Substitutions in a nanobody directed at a Comamonadaceae response regulator

The target is a response regulator from Comamonadaceae, possibly one domain of it: MHLQAYVIEDNPTIRENLVGTLEELTSVRVAGTSATEDEAIGWIEANPDGWDLVIVDLFLKQGSGIHLAERIARRRPSQKIVVFSNYINPSVRKRCAQIGVDAVFDKSTEIDALVDYCAHQCFRIAQAHREAA

The starting nanobody, numbered sequentially like the target, is: QVQLQESGGGLVQPGGSLRLSCAASGSLLSLYVVGWYRQPPGKQREWVATIGRSGTLFYADSVKGRFAISRDNAKNTVYLQMNDLKPEDTAVYYCNALLRGRFSWGQGTQVTVSS

Structures and binding changes alike are computed, not measured, the changes reflecting how a predictive model rates each variant's interface.

The first candidate, p.Ser54Lys in the nanobody's CDR2, is predicted to weaken binding greatly. Ser54 hydrogen-bonds to target Asp116 through both backbone and side chain, whereas the variant cannot be placed with confidence. A positive charge might seem suited to an aspartate, but in this version of the loop it apparently cannot replace the hydroxyl. The starting sequence remains the working design.

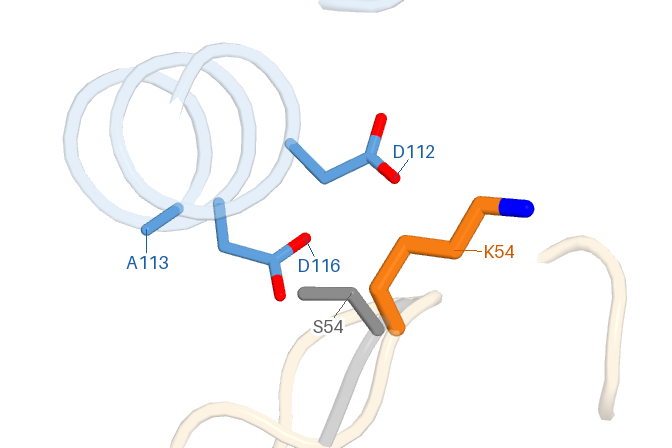
p.Ser54Lys near target Asp112, Ala113 and Asp116, with the old side chain gray, the new one orange and target residues blue. Dashes in these pictures mark polar contacts in a single prediction; the discussion ignores those that don't recur across predictions.

With p.Ser54Arg, the modelled interface deteriorates sharply. No reliable pose retains the serine's bonds to target Asp116, suggesting that the loop, as it stands, accommodates a long basic side chain poorly here.

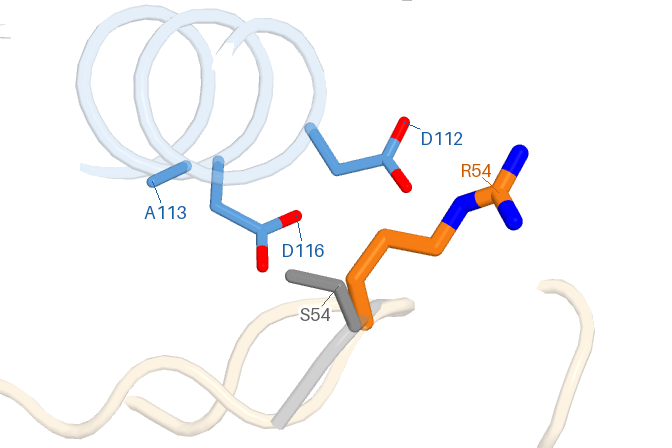
p.Ser54Arg near target Asp112, Ala113 and Asp116.

The CDR2 substitution p.Phe58Ser is computed to be highly unfavorable. Phe58 lies against target Asp116, Tyr117 and His120. Serine offers little of that broad surface, which may explain why the binding mode becomes uncertain.

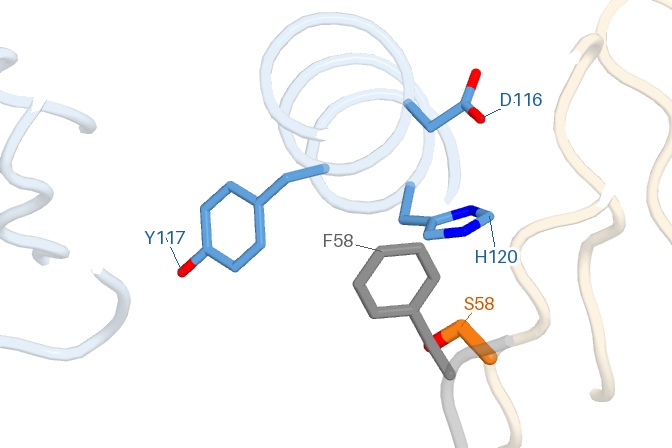
p.Phe58Ser with target Asp116, Tyr117 and His120.

In CDR3, p.Gly101Leu is inferior by the score. Gly101 only grazes target Glu24, Thr26 and Ser27, and the leucine variant has no dependable pose. Such light contacts do not explain the loss, though the loop may need glycine's flexibility or small size.

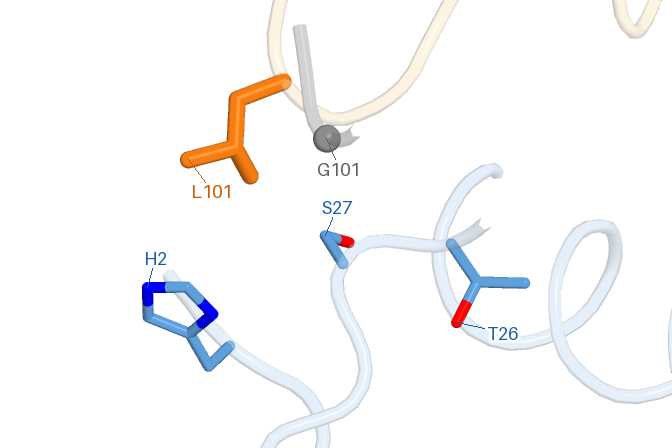
p.Gly101Leu beside target His2, Thr26 and Ser27.

The candidate p.Phe58Met is predicted to weaken binding. Methionine is hydrophobic but flexible, and no convincing arrangement replaces the ring's packing on target Asp116, Tyr117 and His120. Hydrophobicity alone seems insufficient.

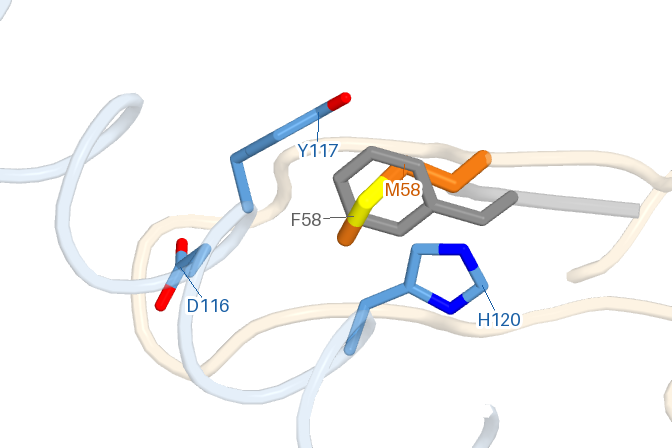
p.Phe58Met with target Asp116, Tyr117 and His120.

The substitution p.Phe58Tyr is computed to be about neutral. Tyrosine keeps the packing on target Tyr117 and His120 and hydrogen-bonds to the Tyr117 backbone. It no longer rests on target Asp116, however, and nanobody Tyr37 loses its packing on target Gln127. The ring appears to be what matters, and Phe58 is retained.

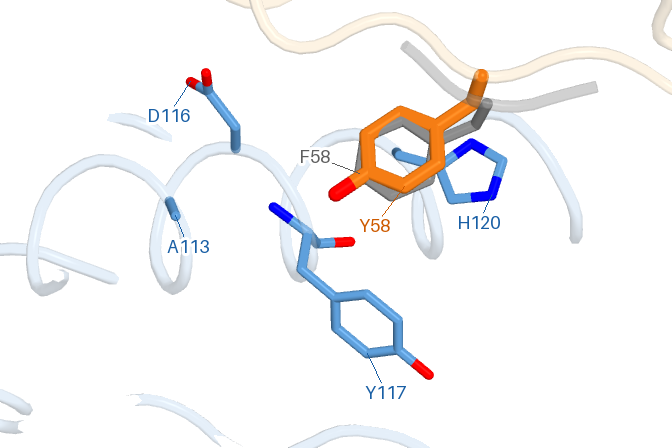
p.Phe58Tyr among target Ala113, Asp116, Tyr117 and His120.

The CDR2 candidate p.Gly52Ser is far inferior by the score. Gly52 makes only slight contact with target Asp116, yet serine leaves the complex without a trustworthy pose. A side chain here may crowd the neighboring nanobody residues that bond to this aspartate.

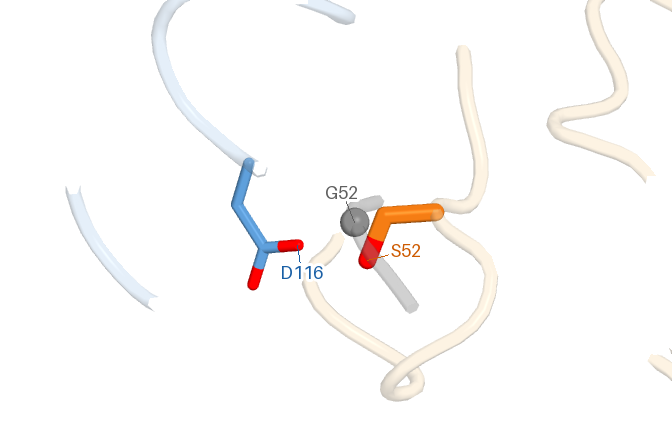
p.Gly52Ser beside target Asp116.

For p.Gly52Ala, the modelled interface deteriorates, though less than with serine. Even a methyl group near target Asp116 makes the placement uncertain, consistent with a tight space or a backbone conformation that favors glycine.

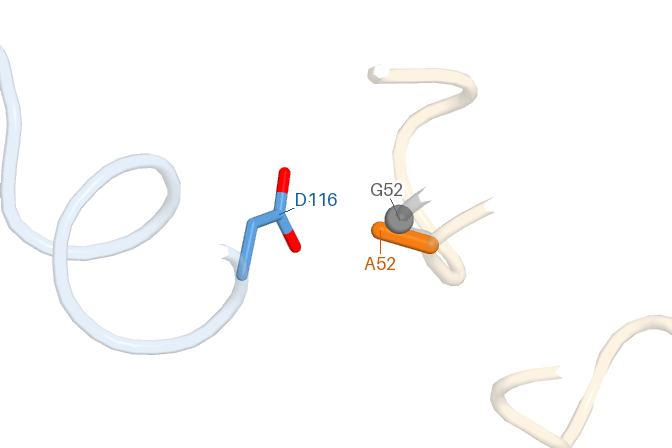
p.Gly52Ala beside target Asp116.

In CDR3, p.Leu98Asn leaves predicted binding essentially unchanged. Leucine contacts target Ala119 and Phe123, asparagine only Phe123. Nanobody Val33 loses its packing on both, and Tyr37 its hydrogen bond to the Phe123 backbone. In exchange, nanobody Arg100 bonds to the backbone of target Glu24 and Trp105 reaches Phe123. These changes seem to cancel, and Leu98 stays.

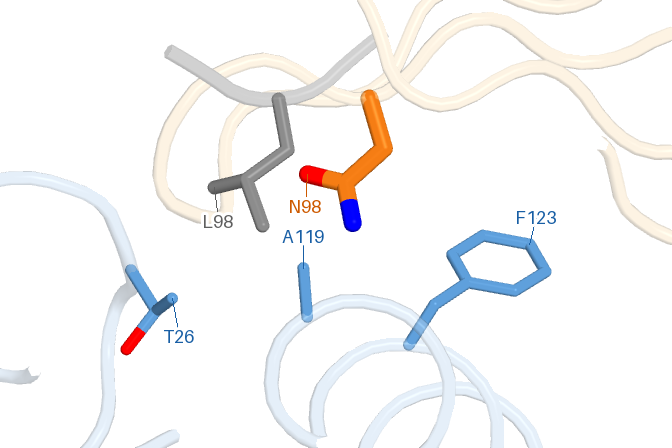
p.Leu98Asn with target Thr26, Ala119 and Phe123.

The substitution p.Phe58Leu is computed to be unfavorable. The contacts with target Asp116, Tyr117 and His120 give way to an ill-defined pose. Branched leucine, like methionine, probably cannot imitate a flat aromatic face.

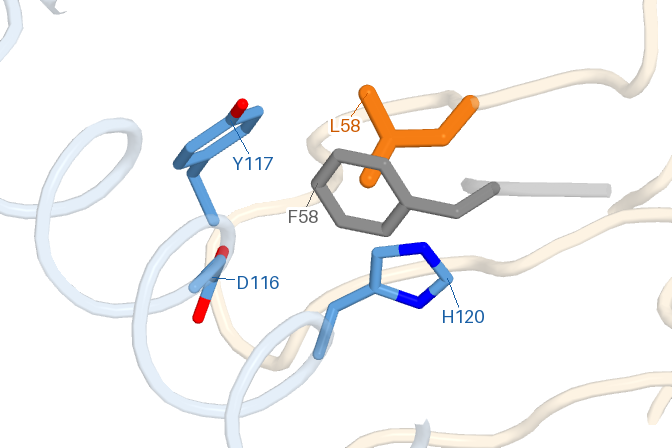
p.Phe58Leu with target Asp116, Tyr117 and His120.

With p.Thr56Tyr in CDR2, the modelled interface improves. Threonine engages only target Asp116, through packing and two kinds of hydrogen bond. Tyrosine gives up the side-chain bond, keeps the backbone one, and spreads across target Asp112, Ala113 and Asp116. Nanobody Gly55 gains a backbone bond to Asp116, while Ser54 loses its side-chain bond. Wider coverage of the helix plausibly outweighs these losses, and the candidate becomes the working design.

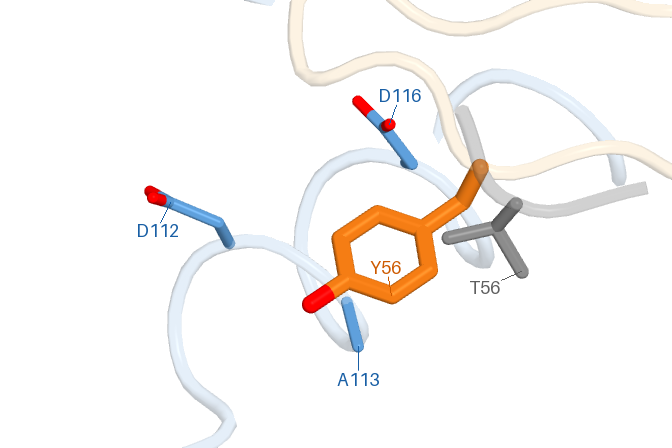
p.Thr56Tyr with target Asp112, Ala113 and Asp116.

The CDR3 substitution p.Phe103Asn is predicted to weaken binding severely. Phe103 sits against target Phe123 and Ala126, and the variant yields no credible pose. A small polar amide is presumably a poor cover for this nonpolar patch.

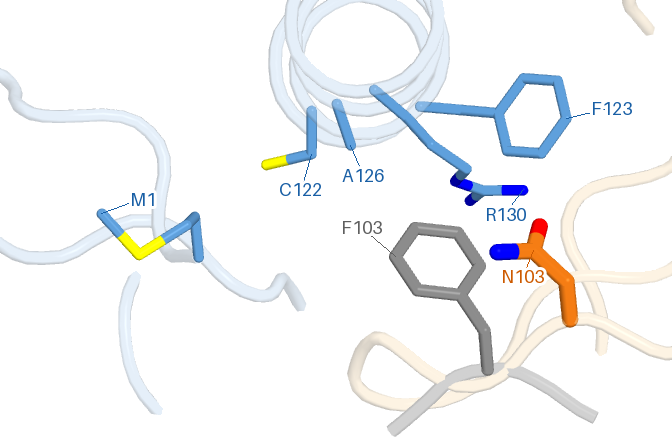
p.Phe103Asn amid target Met1, Cys122, Phe123, Ala126 and Arg130.

The candidate p.Arg53Pro, in CDR2, is far superior by the score. Arginine's backbone hydrogen-bonds to target Asp116, whereas proline, which has no amide hydrogen, merely brushes Asp116 and Ala119. The gains lie elsewhere: framework Trp47 now contacts target Phe123 and Arg124, and nanobody Ser54 recovers its side-chain bond to Asp116. Proline may hold the loop in a shape that seats the nanobody better. Pro53 joins Tyr56 in the working design.

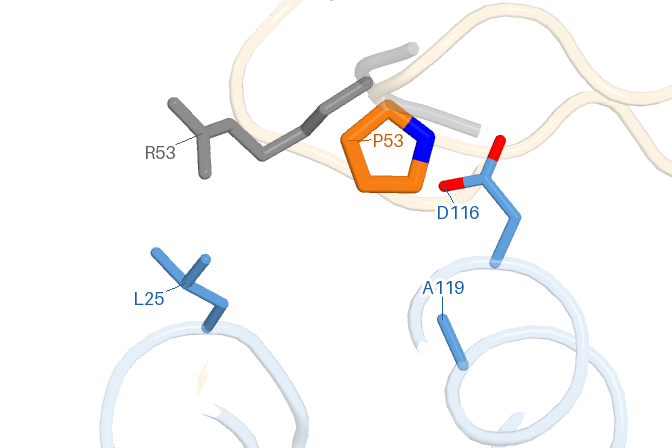
p.Arg53Pro near target Leu25, Asp116 and Ala119.

At the same position, p.Pro53Lys is computed to be unfavorable. Lysine restores the backbone bond to target Asp116, but nanobody Ser54 loses both its side-chain bond to that residue and its packing on target Asp112. Lysine and arginine both trail proline, suggesting that loop shape matters more here than a bond or a charge. Pro53 is kept.

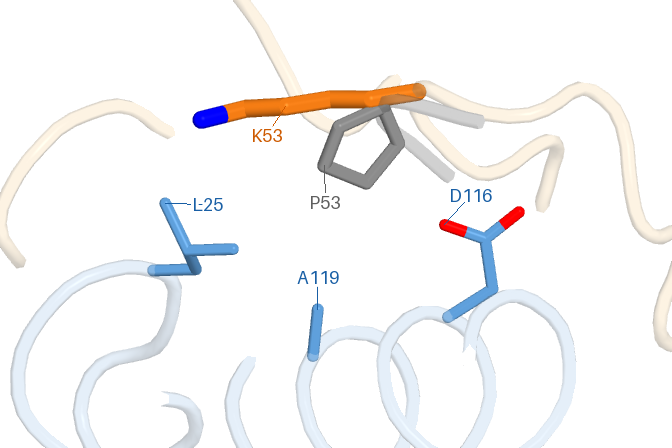
p.Pro53Lys near target Leu25, Asp116 and Ala119.

Applied to the current working design, p.Ser54Lys is predicted to strengthen binding. Lysine gives up serine's side-chain bond to target Asp116 but keeps the backbone bond, forms a salt bridge with target Asp112, and extends its packing from Asp112 to Val115 and Asp116. Nanobody Phe103 also gains contact with target Gln127. The same substitution was highly unfavorable in the starting sequence, so Pro53, Tyr56 or both probably position the lysine to reach its acidic partner. Lys54 is carried forward.

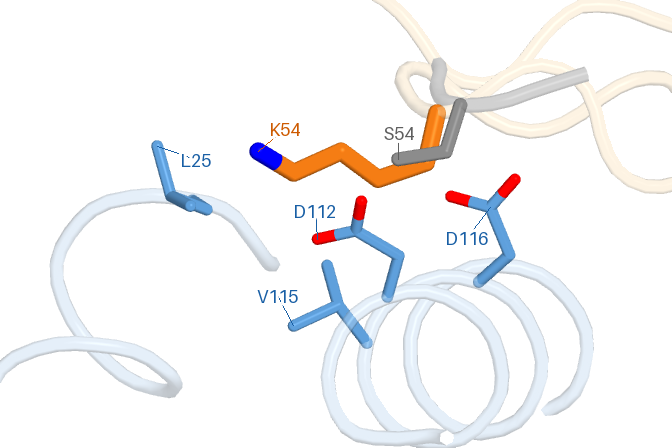
p.Ser54Lys with target Leu25, Asp112, Val115 and Asp116.

In CDR1, p.Val33Thr is about equivalent by the score. Threonine resembles valine in shape and likewise contacts target Ala119 and Phe123. Nanobody Tyr37 gains a hydrogen bond to the Phe123 backbone, while Phe103 loses its packing on target Gln127. Shape seems more important than polarity here, and Val33 remains.

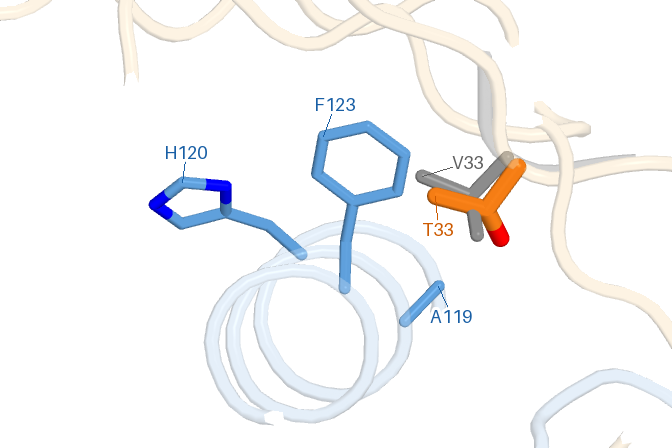
p.Val33Thr with target Ala119, His120 and Phe123.

With p.Leu98Ser, the modelled interface deteriorates. Leucine now spans target Cys122, Phe123 and Ala126, of which serine reaches only Phe123. Nanobody Trp47 and Thr50 also lose their packing on Phe123, and Arg100 its backbone bond to target Ser27. Since asparagine was tolerated, albeit in the starting sequence, lost bulk is a likelier cause than polarity. Leu98 is retained.

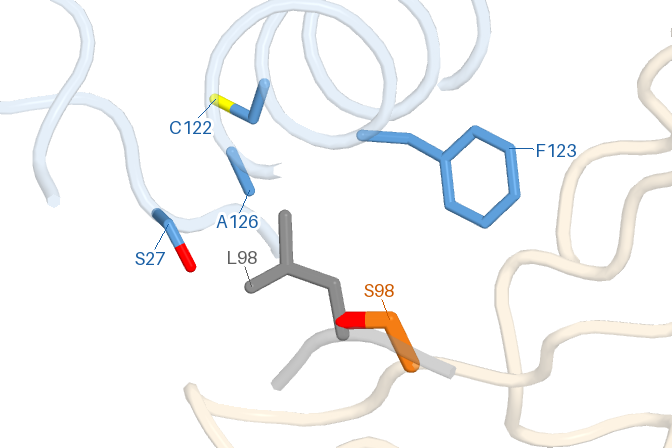
p.Leu98Ser with target Ser27, Cys122, Phe123 and Ala126.

Revisited in the working design, p.Phe58Leu is computed to be highly unfavorable. Removing the ring from target Asp116, Tyr117 and His120 again leaves the pose unresolved, so the other CDR2 changes do not appear to relieve the need for an aromatic residue.

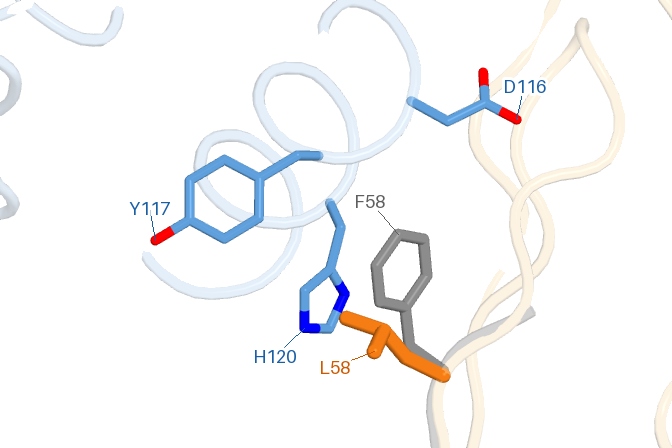
p.Phe58Leu laid onto the earlier design's pose, with target Asp116, Tyr117 and His120.

The best design combines p.Arg53Pro, p.Ser54Lys and p.Thr56Tyr. It has a confidently modelled interface and is predicted to bind far more strongly than the starting nanobody. Its sequence is: QVQLQESGGGLVQPGGSLRLSCAASGSLLSLYVVGWYRQPPGKQREWVATIGPKGYLFYADSVKGRFAISRDNAKNTVYLQMNDLKPEDTAVYYCNALLRGRFSWGQGTQVTVSS

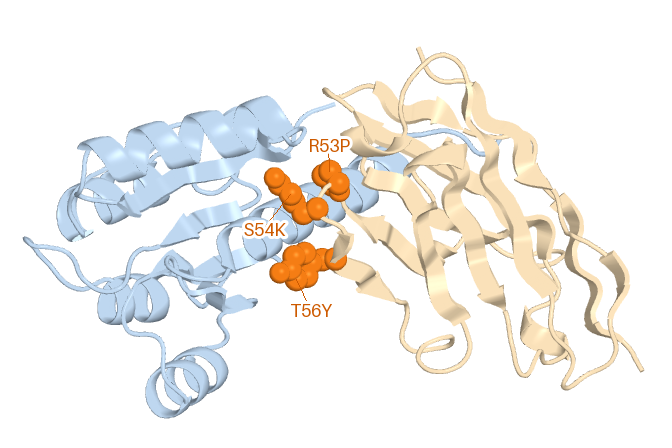
The whole final complex, with the target pale blue, the nanobody pale orange and side chains that differ from the start as orange spheres.

The predictions favor a binder that covers the target's helical surface from Asp112 to Gln127. At the acidic end, target Asp116 accepts backbone hydrogen bonds from nanobody residues 54 to 56. This CDR2 loop does best with glycine at 52, proline at 53, tyrosine at 56 lying across the helix and, in that setting, lysine at 54 pairing with target Asp112. Nanobody position 58 needs an aromatic ring, phenylalanine or tyrosine, against target Tyr117 and His120, with Trp47 and Thr50 also engaging the histidine.

Farther along, target Phe123 is surrounded by nanobody Val33, Tyr37, Trp47, Thr50, Asn96, Leu98 and Phe103. Here the predictions favor keeping phenylalanine at 103, a side chain of about leucine's size at 98, and valine or threonine at 33. They disfavor enlarging nanobody Gly52, putting leucine in place of Gly101, removing the ring at 58 or 103, shrinking Leu98 to serine, and placing a long basic residue at 54 in the otherwise unmodified loop.